# Side-chain swaps in an antibody Fv against YcgL domain-containing protein IMCC3088_283

Target, the bacterial YcgL domain-containing protein IMCC3088_283: MLTQIYASDRKPGYYLYVPKDANLQDLPEALIKPLGALRKSLLLMITPAQKLANADPVKVLESLTERGFYLQLPPKDDPLEALYS

Starting Fv, with heavy (HC) and light (LC) chains each numbered sequentially: VH: DVQLQESGPSLVKPSQTLSLTCSVTGDSITSRSWSWIRKFPGNRLEYMGYVLFTGTTNYNPSLKSRISITRDTSKNQYYLDLNSVTTEDTATYYCANLRYGYWGQGTLVTVSA VL: DIVLTQSPATLSVTPGNSVSLSCRASQSVLGYVHWYQQKSHESPRLLIKAFGQRASGIPSRFSGSGSGTDFTLSINSVETEDFGMYFCQQDESNPYTFGGGTKLEIK

All structures and binding effects here are computed, not measured.

## LC Tyr96→Leu

LC Tyr96→Leu versus the starting design, our initial template: predicted to be much weaker. LC Tyr96, in CDR-L3, hydrogen-bonds to the target's Glu62 (residues without HC or LC are the target's throughout). Leucine cannot make that bond, which may be why the mutant has no reliable pose.

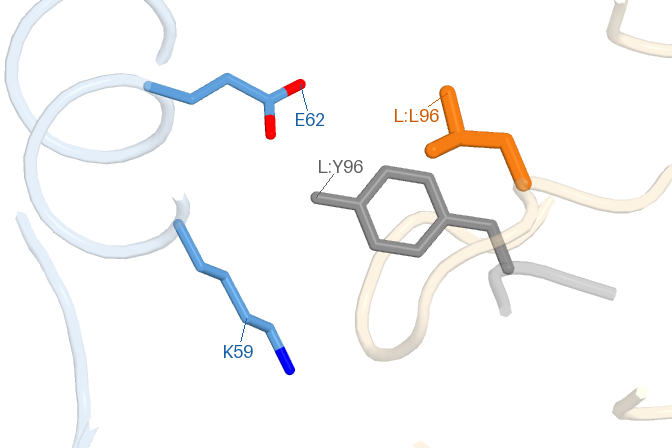
LC Tyr96→Leu near Lys59 and Glu62, with the old side chain gray, the new one orange and target residues blue. Each close-up shows one of several predicted models, with close polar atoms joined by dashes; the description keeps to bonds found in a majority of the models.

## HC Arg32→Ser/HC Thr56→Leu/LC Tyr32→Glu

With HC Arg32→Ser/HC Thr56→Leu/LC Tyr32→Glu, predicted binding falls sharply. In the template, HC Arg32 only grazes Glu66, HC Thr56 rests against Pro48 and Val58, and LC Tyr32 lies on Arg67 and Leu71, hydrogen-bonding to the latter's backbone. Losing the ring is a plausible cost, but the mutant's placement is uncertain and no swap is isolated.

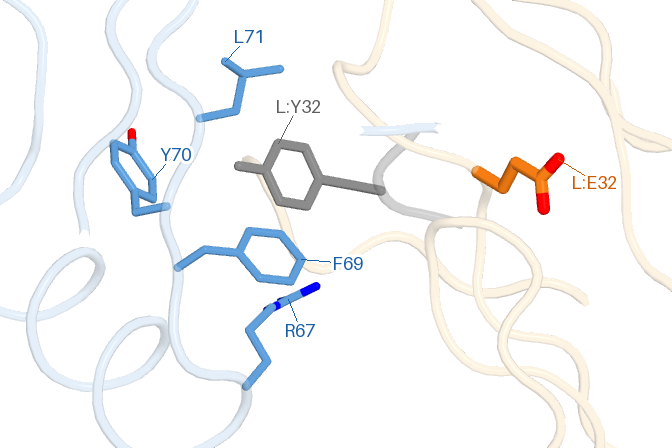
LC Tyr32→Glu, overlaid on the template's pose, with Arg67, Phe69, Tyr70 and Leu71.

## LC Glu92→Asn

The LC Glu92→Asn mutant is predicted to engage the target less strongly than the template. LC Glu92, in CDR-L3, leans on Leu73 and hydrogen-bonds to Lys59 through its own backbone. The shorter asparagine may not reach Leu73, though no dependable pose confirms this.

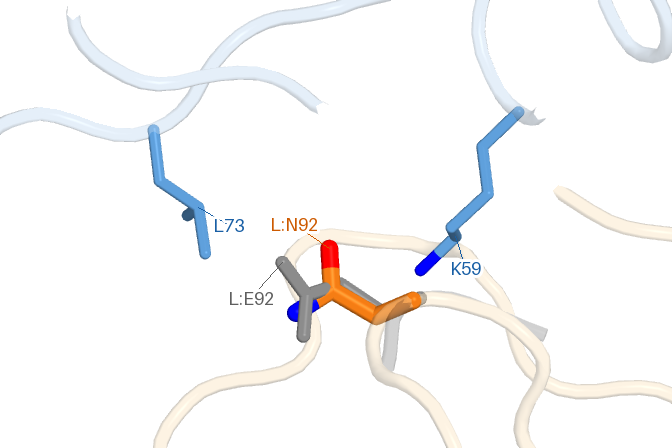
LC Glu92→Asn beside Lys59 and Leu73.

## HC Leu52→Thr/LC Phe51→Leu/LC Asp91→Asn

Relative to the template, HC Leu52→Thr/LC Phe51→Leu/LC Asp91→Asn makes a far poorer predicted binder. HC Leu52 sits against Leu61 and Glu62, LC Phe51 covers a hydrophobic patch of Pro28, Ala30, Leu31, Phe69 and Leu71, and LC Asp91 forms a salt bridge with Arg67. The swaps shrink the hydrophobic side chains and remove the charge. Any could explain why the mutant finds no convincing pose.

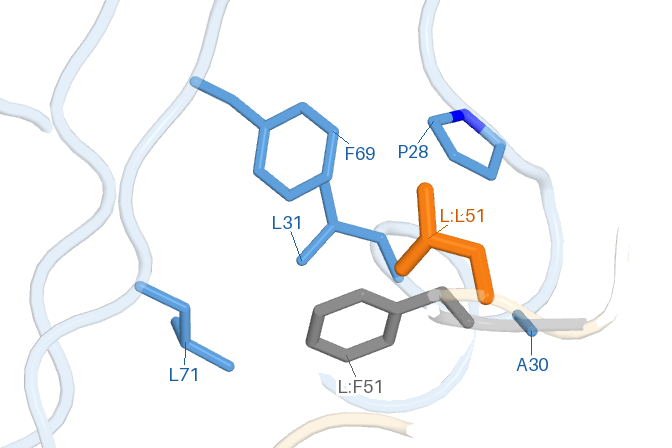
LC Phe51→Leu, overlaid on the template's pose, with Pro28, Ala30, Leu31, Phe69 and Leu71.

## HC Ser33→Asp/HC Tyr50→Arg/LC Tyr32→Phe

The predicted outcome for HC Ser33→Asp/HC Tyr50→Arg/LC Tyr32→Phe is a large loss. HC Ser33 hydrogen-bonds to Glu62 and, through its backbone, to Glu66, so an aspartate here would probably be repelled. HC Tyr50 gives up the ring that lies against Val58 and Glu62, and LC Tyr32 loses its hydroxyl. The pose is unreliable and the effects cannot be separated.

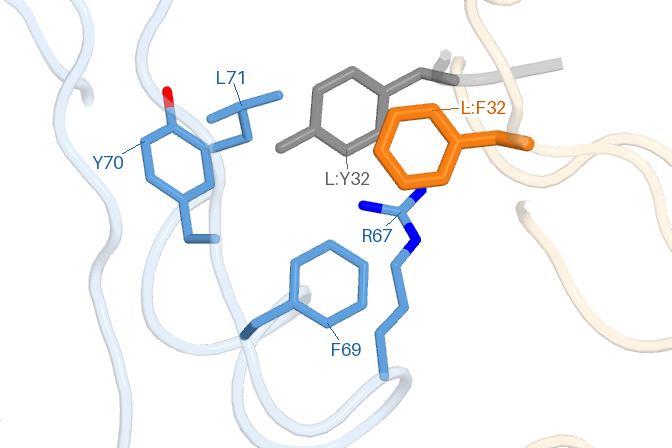
LC Tyr32→Phe with Arg67, Phe69, Tyr70 and Leu71.

## HC Arg32→Ile/HC Tyr100→Met/LC Gln53→Ala

HC Arg32→Ile/HC Tyr100→Met/LC Gln53→Ala versus the template: much stronger in the prediction. In CDR-H1, HC Ile32 settles against Glu66, which the arginine only brushed. In CDR-H3, HC Met100 keeps the tyrosine's packing on Glu66 but not its hydrogen bond to that residue's backbone. LC Ala53 still touches Pro28.

Glu66 also gains a hydrogen bond from HC Ser33 and a salt bridge from HC Arg99, while HC Thr56 leaves Val58 and LC Leu30 and LC Tyr32 stop packing against Leu71. A snugger fit around Glu66 may outweigh those losses, although no single swap can be credited. This mutant becomes the template.

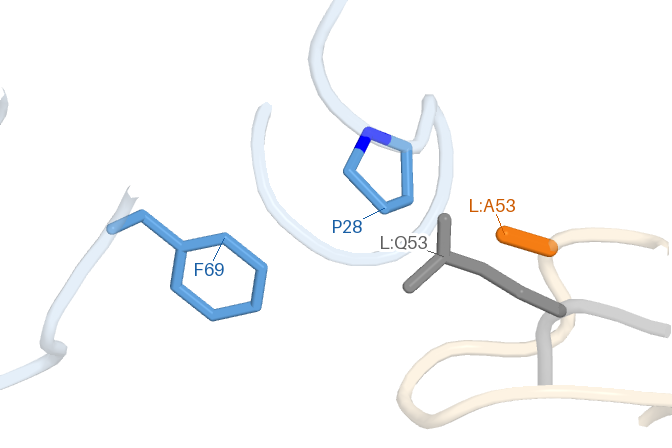
LC Gln53→Ala beside Pro28 and Phe69.

## LC Tyr32→Phe

LC Tyr32→Phe alone sends predicted binding far below the new template's and leaves no trustworthy pose. This CDR-L1 tyrosine now simply lies against Arg67, as phenylalanine could also do. The hydroxyl seems to matter, but the contacts do not show why.

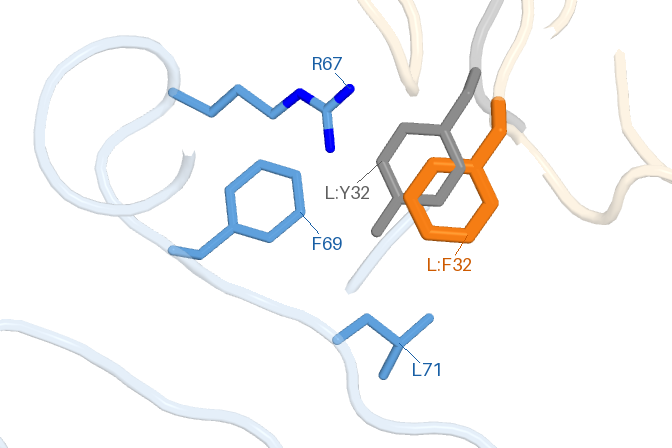
LC Tyr32→Phe with Arg67, Phe69 and Leu71.

## HC Arg99→Gln

The HC Arg99→Gln mutant is expected to hold the target less tightly than the template. HC Arg99, in CDR-H3, forms salt bridges with Glu62 and Glu66 on a target helix, at the price of sitting near the positive Arg67. Glutamine keeps touching Glu66 and hydrogen-bonds to Arg67, and the LC picks up contacts with Lys59, Leu71 and Leu73. These apparently do not repay the lost charge pairing.

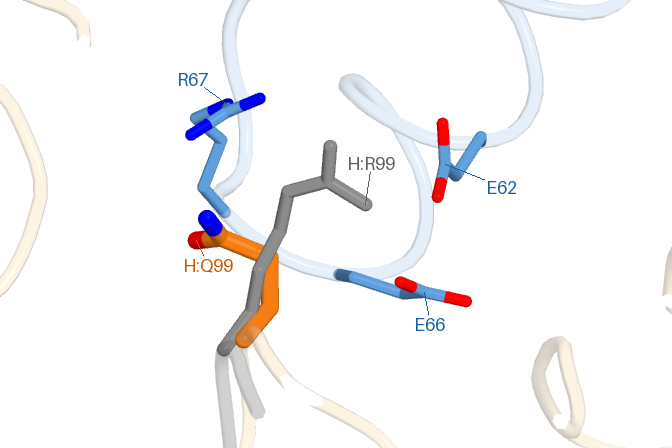
HC Arg99→Gln among Glu62, Glu66 and Arg67.

## LC Leu30→Met

Relative to the template, LC Leu30→Met gives a poorer binder in the model. LC Leu30, in CDR-L1, touches Leu73, and methionine reaches Leu71 as well. The contacts therefore do not explain the decline, although ordering a more flexible side chain may carry a cost.

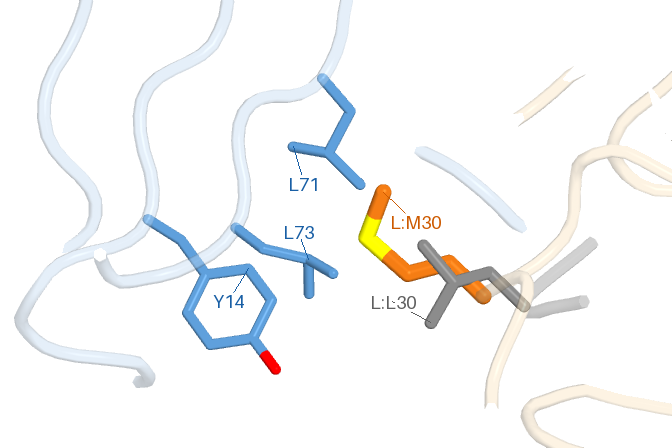
LC Leu30→Met near Tyr14, Leu71 and Leu73.

## LC Tyr32→Asn

For LC Tyr32→Asn, the computed result is a heavy loss against the template. Asparagine scarcely reaches Arg67, where the tyrosine packed. Since phenylalanine also fares badly, the position appears to need both the ring and its hydroxyl.

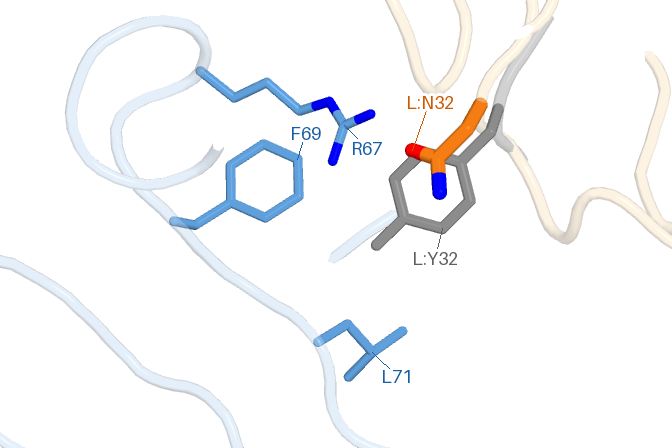
LC Tyr32→Asn with Arg67, Phe69 and Leu71.

## LC Glu92→Asn

LC Glu92→Asn versus the current template: predicted to be stronger. Here LC Glu92 has only its backbone hydrogen bond to Lys59, and asparagine makes no lasting contact, so the contacts do not account for the gain. The same swap hurt the starting design, perhaps because the glutamate then had packing against Leu73 to lose. A swap's value depends on its background, and this time it is carried forward.

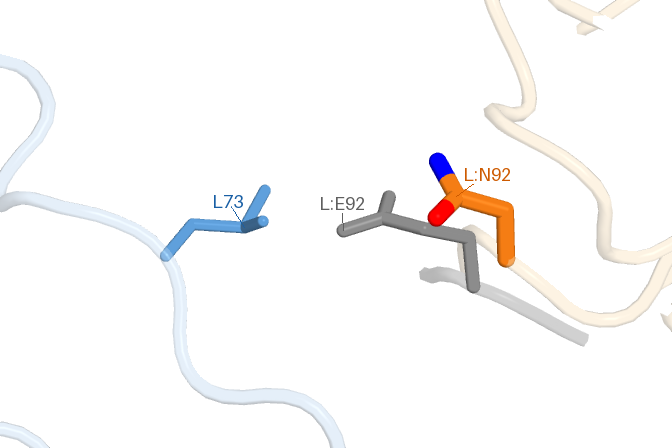
LC Glu92→Asn near Leu73.

## HC Met100→Arg

With HC Met100→Arg, modelled binding drops below the template's. Arginine trades methionine's packing against Glu66 for hydrogen bonds to the backbone of Thr65 and Glu66. HC Tyr50 gains contact with Glu62 and LC Asn92 with Lys59, but HC Ser33 loses its bond to Glu62 and HC Phe53 leaves Val58. A positive charge here may unsettle the surrounding fit, despite the acidic neighbourhood.

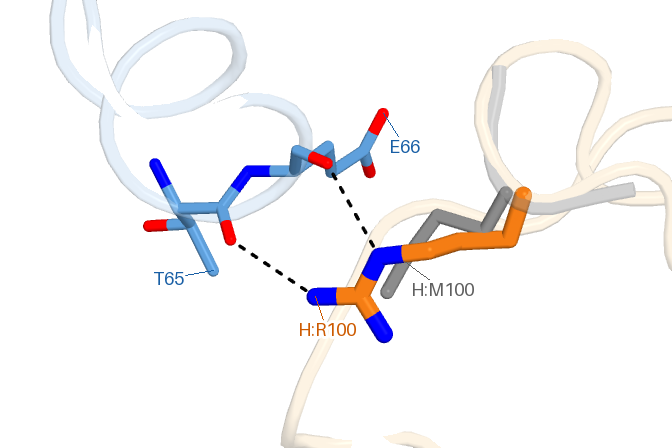
HC Met100→Arg beside Thr65 and Glu66.

## LC Phe51→Leu

The LC Phe51→Leu mutant is predicted to engage the target far less strongly than the template, and cannot be placed with confidence. LC Phe51, in CDR-L2, spans Pro28, Ala30, Leu31 and Phe69. Leucine is also hydrophobic, so the patch probably needs the broad, flat face of a ring.

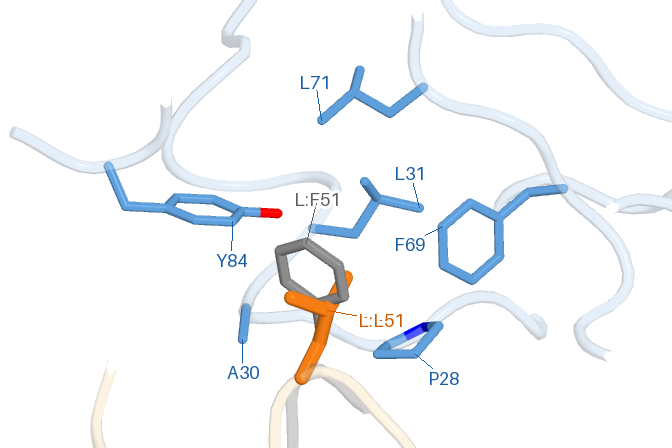
LC Phe51→Leu with Pro28, Ala30, Leu31, Phe69, Leu71 and Tyr84.

## HC Ile32→Val/LC Asp91→Phe/LC Asn94→Gln

Relative to the template, HC Ile32→Val/LC Asp91→Phe/LC Asn94→Gln yields a much poorer predicted binder, with no settled pose. HC Ile32 rests on Glu66, LC Asp91 pairs with Arg67, and LC Asn94 just skims Lys59. Replacing the salt bridge with a bulky ring is the likeliest cause, though that swap is not tested alone.

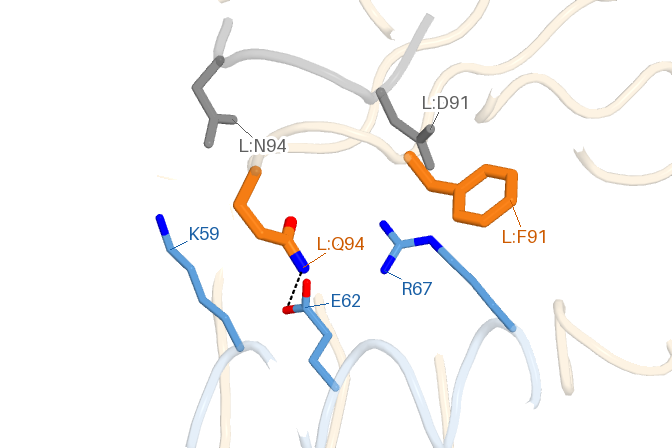
LC Asp91→Phe/LC Asn94→Gln near Lys59, Glu62 and Arg67.

## HC Asn58→Tyr

The predicted outcome for HC Asn58→Tyr is a gain over the template. This CDR-H2 asparagine hydrogen-bonded to Asp56 in the starting design, but now neither it nor the tyrosine holds a steady target contact. Any benefit is presumably indirect, perhaps through the loop's shape. The mutant becomes the template.

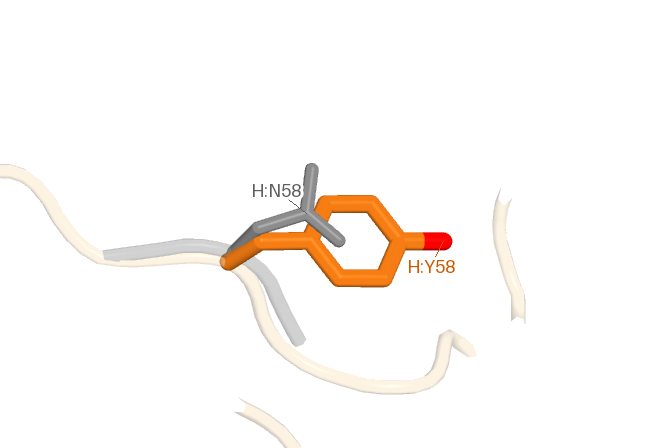
HC Asn58→Tyr, with no target residue close enough to draw.

## HC Ile32→Gly/HC Met100→Arg/LC Tyr96→Phe

HC Ile32→Gly/HC Met100→Arg/LC Tyr96→Phe versus the template: far weaker by prediction. HC Gly32 hardly meets the Glu66 that isoleucine packed against, and LC Phe96 loses the tyrosine's faint touch on Lys59. HC Arg100 packs against Glu66 and forms a salt bridge with it, but HC Arg99 loses its own bridge to Glu66, and HC Ser33 its backbone bond. The new charge pair seems to displace an existing one, though the swaps cannot be judged separately.

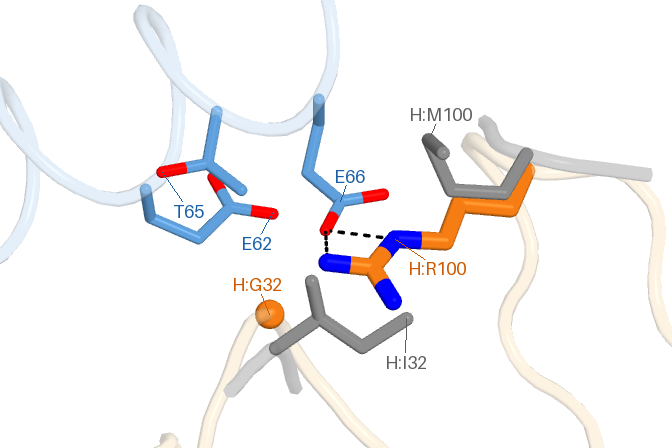
HC Met100→Arg/HC Ile32→Gly around Glu62, Thr65 and Glu66.

## HC Arg99→His

With HC Arg99→His, predicted binding is down from the template. Histidine packs against and hydrogen-bonds to Glu66 and Arg67, and avoids arginine's like-charge approach to Lys59 and Arg67. Yet, being mostly neutral, it forms no salt bridge with Glu62 or Glu66. As with glutamine, the charge pairing appears to be worth more than the repulsion costs.

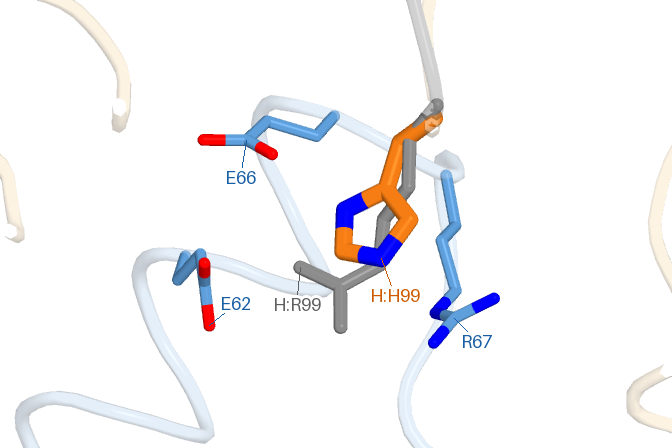
HC Arg99→His among Glu62, Glu66 and Arg67.

## The resulting design

The best design carries HC Arg32→Ile/HC Asn58→Tyr/HC Tyr100→Met/LC Gln53→Ala/LC Glu92→Asn. It is predicted to bind far better than the starting Fv, with a confidently modelled interface.

Final sequence: VH: DVQLQESGPSLVKPSQTLSLTCSVTGDSITSISWSWIRKFPGNRLEYMGYVLFTGTTYYNPSLKSRISITRDTSKNQYYLDLNSVTTEDTATYYCANLRMGYWGQGTLVTVSA VL: DIVLTQSPATLSVTPGNSVSLSCRASQSVLGYVHWYQQKSHESPRLLIKAFGARASGIPSRFSGSGSGTDFTLSINSVETEDFGMYFCQQDNSNPYTFGGGTKLEIK

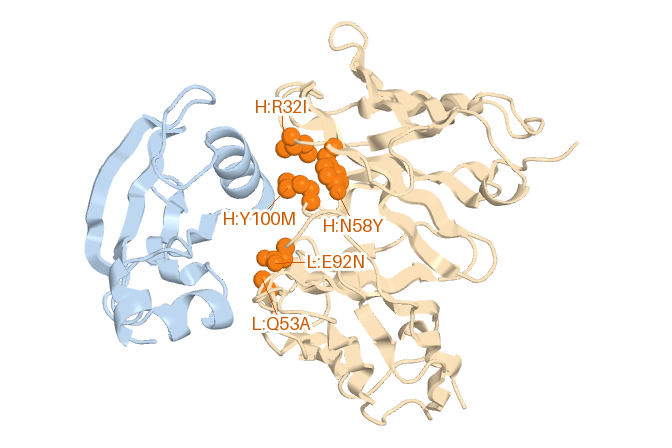
The whole final complex, with the target pale blue, the binder pale orange and side chains that differ from the start as orange spheres.

## What the target wants from a binder

On the helix bearing Glu62, Glu66 and Arg67, the predictions favor complementary charges: arginine at HC 99 for the glutamates and, on evidence from combined swaps only, aspartate at LC 91 for Arg67. HC Ser33 and HC Asn97 supply hydrogen bonds to the acidic side chains, while nonpolar HC Ile32 and HC Met100 pack against Glu66.

Aromatic rings carry much of the rest. The predictions favor phenylalanine at LC 51 over Pro28, Ala30, Leu31 and Phe69, and tyrosine at LC 32 against Arg67 and Phe69. HC Phe53, never varied, covers Val58, Leu61 and Glu62. Leucine is preferred to methionine at LC 30, beside Leu73.

The predictions argue against shrinking the rings at LC 32, LC 51 or LC 96, removing the LC Tyr32 hydroxyl, neutralizing HC 99, or adding arginine at HC 100. They favor HC Tyr58 and LC Asn92 without steady target contacts, the latter only in the improved background.